Shaping a minibinder for CLAVATA1 receptor kinase

A phenylalanine stands on a helix at this site of the target, CLAVATA1 receptor kinase from Perkinsela sp. CCAP 1560/4, possibly one domain of it. All structures and changes in binding here are predicted, not measured.

Target sequence: MMFPIFLLAHEHETFGQAHEFQLFLMRKILGARQARHPLHETRLVESDMREDDVCIWRGVQCTKGIVTGIVWKQGIRSISLQTVLYEWFPPSIETIDFERLCTRDYVETRCLPGKLRHFRVVACRLRGPFDMQTLPVLLEMLDIRKNDFSGVVHLDLLPQTIQIINLSGNRFTKALVCNHRLPVALQRAYLTQSDEVMFRCICTDEKTLDARLEVGNRSQ

Starting binder: MKKLDLTEEQYKKLRKQMKSGDLDDEDVEFLDSFVEEAQENSEDDPDYPSASEVLAVIWEKIMAFDD

Residues are the binder's unless marked as the target's. The starting minibinder has 67 residues. Its third helix lays Ile58, Trp59 and Ile62 against that phenylalanine, target Phe21. Its second helix reaches target Phe24, Lys28 and Trp88, and the loop between these helices meets target Arg110. Each design is made from the running best and compared with it.

1. Q: Would serine 42 to tyrosine with proline 46 to tryptophan improve on the running best? A: No, the prediction is a setback. Ser42, on the second helix, grazes target Arg110, and the backbone of loop residue Pro46 hydrogen-bonds to it. The variant has no reliable pose. Large rings may crowd this corner, but neither swap is tested alone.

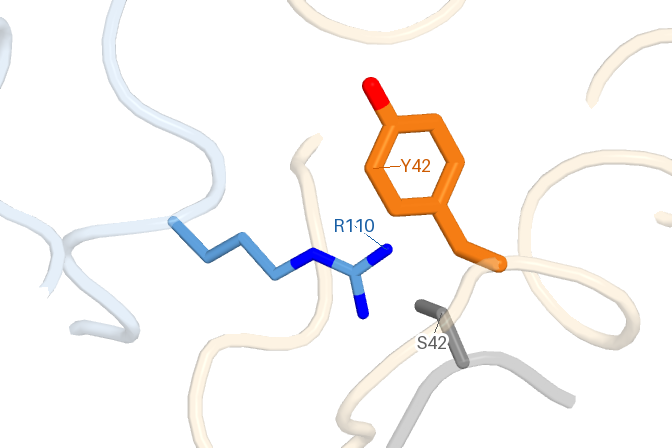
Serine 42 to tyrosine, laid onto the earlier pose near target Arg110, with the old side chain gray, the new one orange and target residues blue. In every panel, a dashed line is a polar contact in that particular model; a bond that most other predictions lack is treated as absent in the text.

2. Q: Does valine 35 to methionine weaken or strengthen the association? A: It strengthens it in the model, and becomes the running best. Val35, on the second helix, rests on target Trp88; the longer, flexible methionine also reaches target Glu87. Leu55 and Trp59 gain nonpolar contacts too, so snugger packing probably outweighs the lost hydrogen bond from Gln39 to target Glu108.

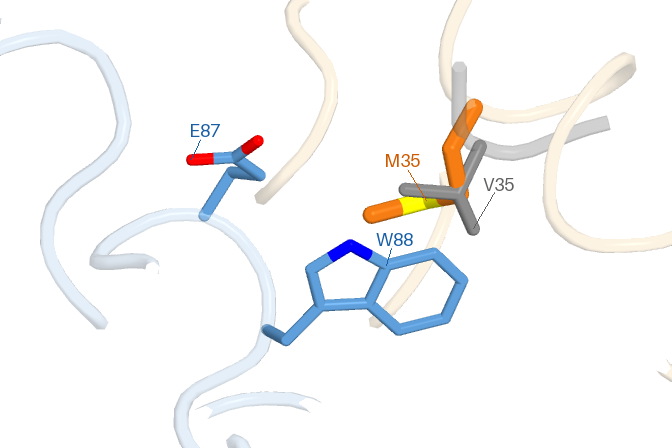
Valine 35 to methionine beside target Glu87 and Trp88.

3. Q: Could lysine 19 to arginine, leucine 23 to isoleucine and serine 52 to methionine weaken the interaction? A: Yes, they likely weaken it greatly. Arg19 gains a salt bridge to target Glu20, and Met52 trades serine's hydrogen bond for wider packing around target Cys111. But the binder shifts: positions 23 and 28 leave target Phe24, and Ser42 and Tyr48 lose backbone hydrogen bonds to target Arg110. These losses may outweigh the gains.

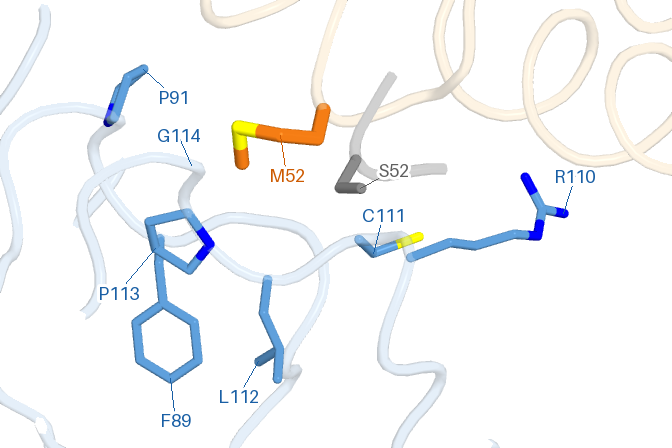
Serine 52 to methionine among target Pro91, Cys111, Leu112 and Pro113.

4. Q: Would phenylalanine 65 to serine count as affinity maturation? A: No, it erodes predicted affinity. Either side chain in this tail position only brushes target Gln17. Elsewhere, Glu53 loses its salt bridge to target Arg110, and Leu55 slips off target Phe21 and Pro91. The local contacts do not explain these distant changes.

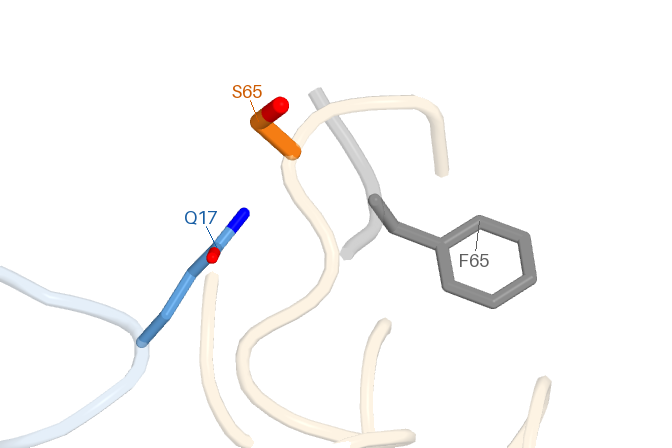
Phenylalanine 65 to serine near target Gln17, with the old binder laid onto the new pose.

5. Q: Is binding enhanced by leucine 55 to methionine? A: No, predicted binding is sharply diminished. From the third helix, Leu55 nestles among target Phe21, Leu25, Trp88 and Pro91. With methionine, the model cannot place the binder confidently. Both are hydrophobic, so this hollow seems to select for leucine's particular shape.

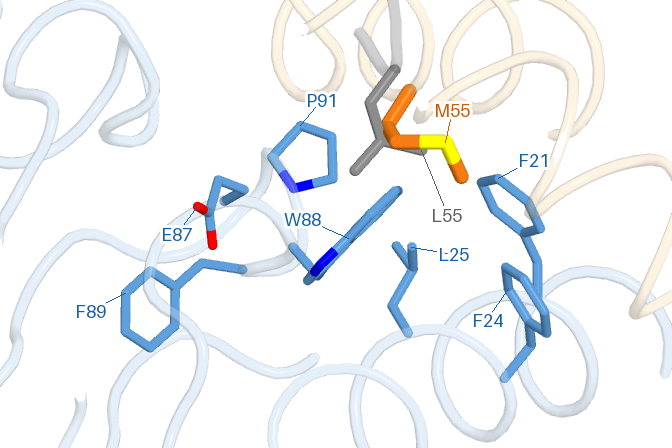
Leucine 55 to methionine among target Phe21, Leu25, Trp88 and Pro91.

6. Q: Would leucine 55 to isoleucine, methionine 63 to leucine and phenylalanine 65 to glutamine give a better binder? A: No, a predicted step backward. Ile55 keeps leucine's partners, Leu63 mostly withdraws from target Ala18, and Gln65 hydrogen-bonds to target Gln17. The pose moves, costing Trp59 its contact with target Leu25 and Ser42 its bond to target Arg110. Isoleucine's earlier branch may fit less well, though the swaps cannot be separated.

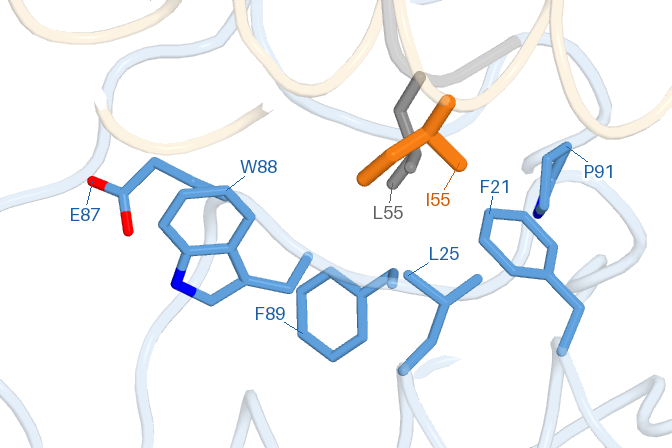
Leucine 55 to isoleucine among target Phe21, Leu25, Trp88 and Pro91.

7. Q: Does serine 52 to methionine, alone, weaken or strengthen the association? A: The model has it much weaker, with no dependable pose. Ser52, early in the third helix, sits against target Cys111 and hydrogen-bonds to the backbone of target Arg110. Methionine lacks the hydroxyl and needs more room, which this version of the binder apparently cannot accommodate.

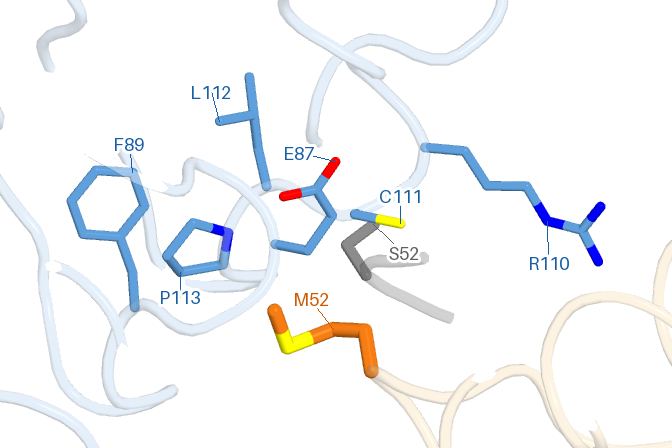
Serine 52 to methionine near target Arg110, Cys111 and Leu112.

8. Q: Could aspartate 25 to threonine with aspartate 32 to serine weaken the interaction? A: Yes, it is expected to weaken severely. On the second helix, Asp25 touches target Gln34 and hydrogen-bonds to the backbone of target Ala35, while Asp32 forms a salt bridge with target Lys28. No convincing pose survives. Short neutral side chains cannot supply that charge pairing, a plausible part of the loss.

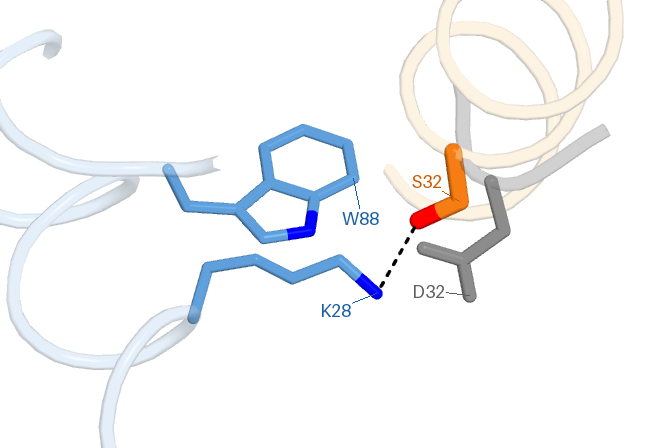
Aspartate 32 to serine near target Lys28 and Trp88.

9. Q: Would methionine 18 to asparagine with lysine 19 to arginine mature affinity? A: Yes, predicted affinity rises, and this is now the running best. Met18, on the first helix, lies against target Glu20 and Phe21. Asn18 instead hydrogen-bonds to their backbone and touches target His19. Position 19 goes from no steady contact to skimming target Ala18. Asparagine's amide suits exposed backbone and is the likelier contributor, though it is not tested alone. The gain comes despite Ser42 and Glu53 losing their bonds to target Arg110.

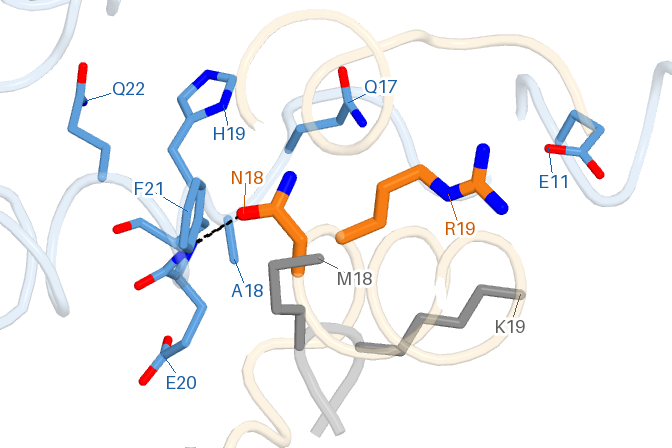
Methionine 18 to asparagine and lysine 19 to arginine near target Ala18, His19, Glu20 and Phe21.

10. Q: Is binding enhanced by isoleucine 62 to arginine, methionine 63 to tyrosine and phenylalanine 65 to tyrosine? A: No, computed binding falls steeply. Ile62 and Met63 cover target Phe21 from the third helix, Met63 also meets target His19, and Phe65 has no lasting partner. The variant's placement is uncertain. Putting a charge and a bulky ring into close nonpolar packing may be the trouble.

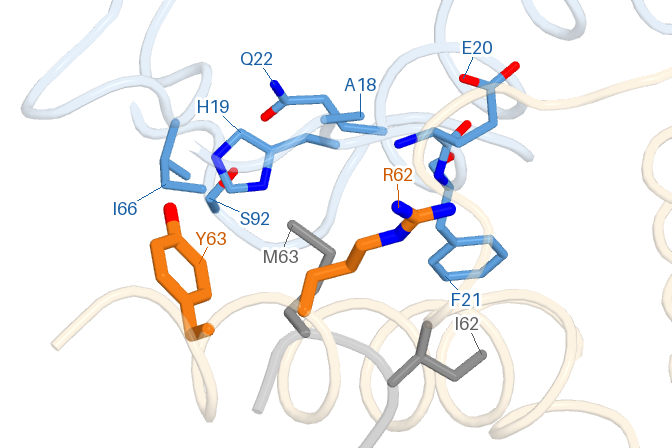
Methionine 63 to tyrosine and isoleucine 62 to arginine, laid onto the earlier pose near target His19 and Phe21.

11. Q: Would arginine 19 to glutamate, proline 49 to histidine and isoleucine 58 to valine improve on the running best? A: No, the model shows a major setback. Positions 19 and 49 stay at the fringe, and the smaller Val58 still touches target Phe21. However, the binder moves, and Asn18 loses its hydrogen bonds to the target backbone. That loss may matter most, but which swap causes it is unclear.

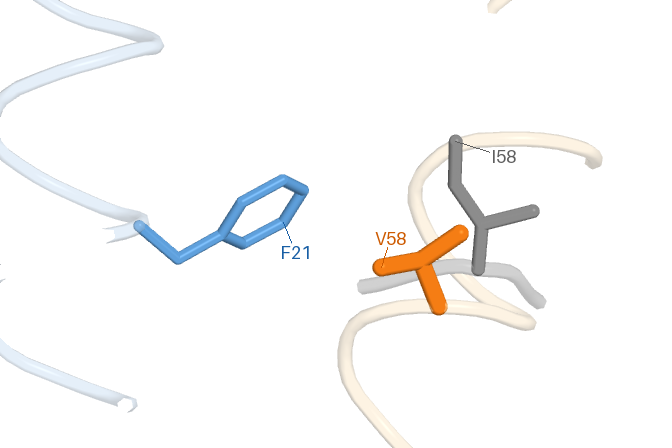
Isoleucine 58 to valine against target Phe21.

12. Q: Do leucine 31 to isoleucine, proline 49 to tryptophan and serine 52 to phenylalanine weaken or strengthen the association? A: They weaken it drastically in the prediction, leaving no trustworthy pose. In the running best, Leu31 contacts target Phe21 and Phe24, Pro49 grazes target Arg110, and Ser52 hydrogen-bonds to the backbone of target Arg110 and Leu112. Rigid rings may be too bulky here, and reshaping position 31 could contribute.

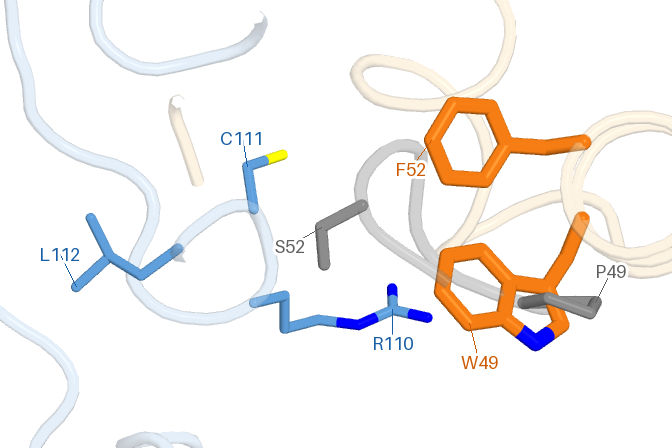
Serine 52 to phenylalanine and proline 49 to tryptophan, laid onto the earlier pose near target Arg110, Cys111 and Leu112.

13. Q: Could phenylalanine 30 to leucine, serine 52 to methionine and phenylalanine 65 to serine weaken the interaction? A: Unlikely; they should strengthen it, and this design becomes the running best. Positions 30 and 65 have no steady target contact before or after. Met52 gives up serine's hydrogen bonds and spreads over target Pro91, Cys111, Leu112 and Pro113, a largely nonpolar surface. Leu23 gains target Phe21 and Phe24, and Leu31 gains target Trp88. Met52 and Ser65 each fare worse alone on an earlier binder, so their effect seems to depend on context, perhaps on Asn18, Leu30 or each other.

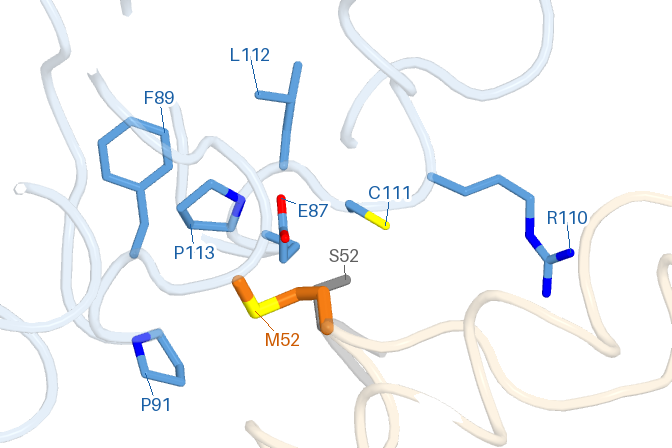
Serine 52 to methionine against target Pro91, Cys111, Leu112 and Pro113.

14. Q: Would asparagine 18 to aspartate, valine 28 to methionine and tryptophan 59 to arginine mature affinity? A: No, predicted affinity erodes badly, and the pose is unresolved. In the running best, Asn18 bonds to the target backbone, Val28 touches target Phe24, and Trp59 spans target Phe21, Gln22, Leu25, Pro90, Pro91 and Ser92. Arginine probably cannot replace that broad ring, and Asp18 may be repelled by target Glu20.

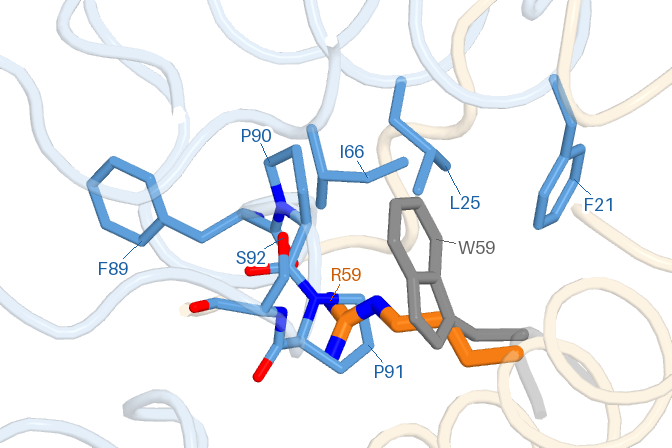
Tryptophan 59 to arginine, laid onto the earlier pose among target Phe21, Leu25, Pro90, Pro91 and Ser92.

15. Q: Is binding enhanced by arginine 19 to methionine, aspartate 32 to glutamine and leucine 55 to alanine? A: No, modelled binding is greatly diminished. Met19 finds no steady partner. Gln32 trades the salt bridge to target Lys28 and contact with target Trp88 for target Phe24. Ala55 keeps only target Phe21, presumably leaving the hollow underfilled. The pose shifts, and although Glu36 takes over target Lys28, Asn18 loses its bonds to target Glu20.

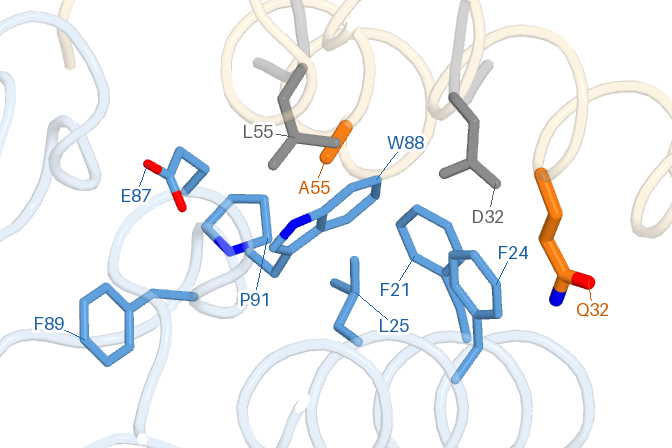
Leucine 55 to alanine and aspartate 32 to glutamine near target Phe21, Phe24, Leu25, Trp88 and Pro91.

The best overall is design 13, carrying Asn18, Arg19, Leu30, Met35, Met52 and Ser65. It is predicted to bind far better than the start, with a confidently modelled interface.

Final binder: MKKLDLTEEQYKKLRKQNRSGDLDDEDVELLDSFMEEAQENSEDDPDYPSAMEVLAVIWEKIMASDD

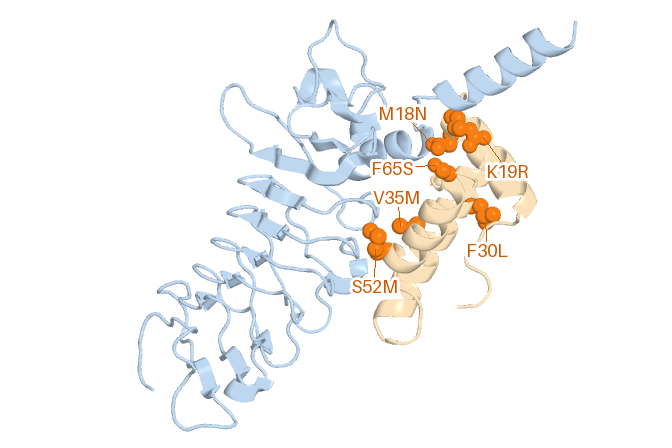
The whole final complex, with the target pale blue, the binder pale orange and side chains that differ from the start as orange spheres.

What does this target want? The predictions favor close hydrophobic packing around target Phe21, Leu25, Trp88 and Pro91: leucine at 55, tryptophan at 59 and methionine at 35, supported by Leu23, Leu31, Ile58, Ile62 and Met63. At the edges they favor asparagine at 18 for the target backbone, aspartate at 32 for target Lys28, and the backbone bonds and Glu53 salt bridge that hold target Arg110. Methionine at 52 is favored only in the final combination.

The predictions discourage reshaping Leu55, putting charges at 59 or 62, neutralizing Asp32 and adding large rings beside target Arg110. Only the Leu55 warning rests on a swap tested alone; the others are inferred from grouped swaps.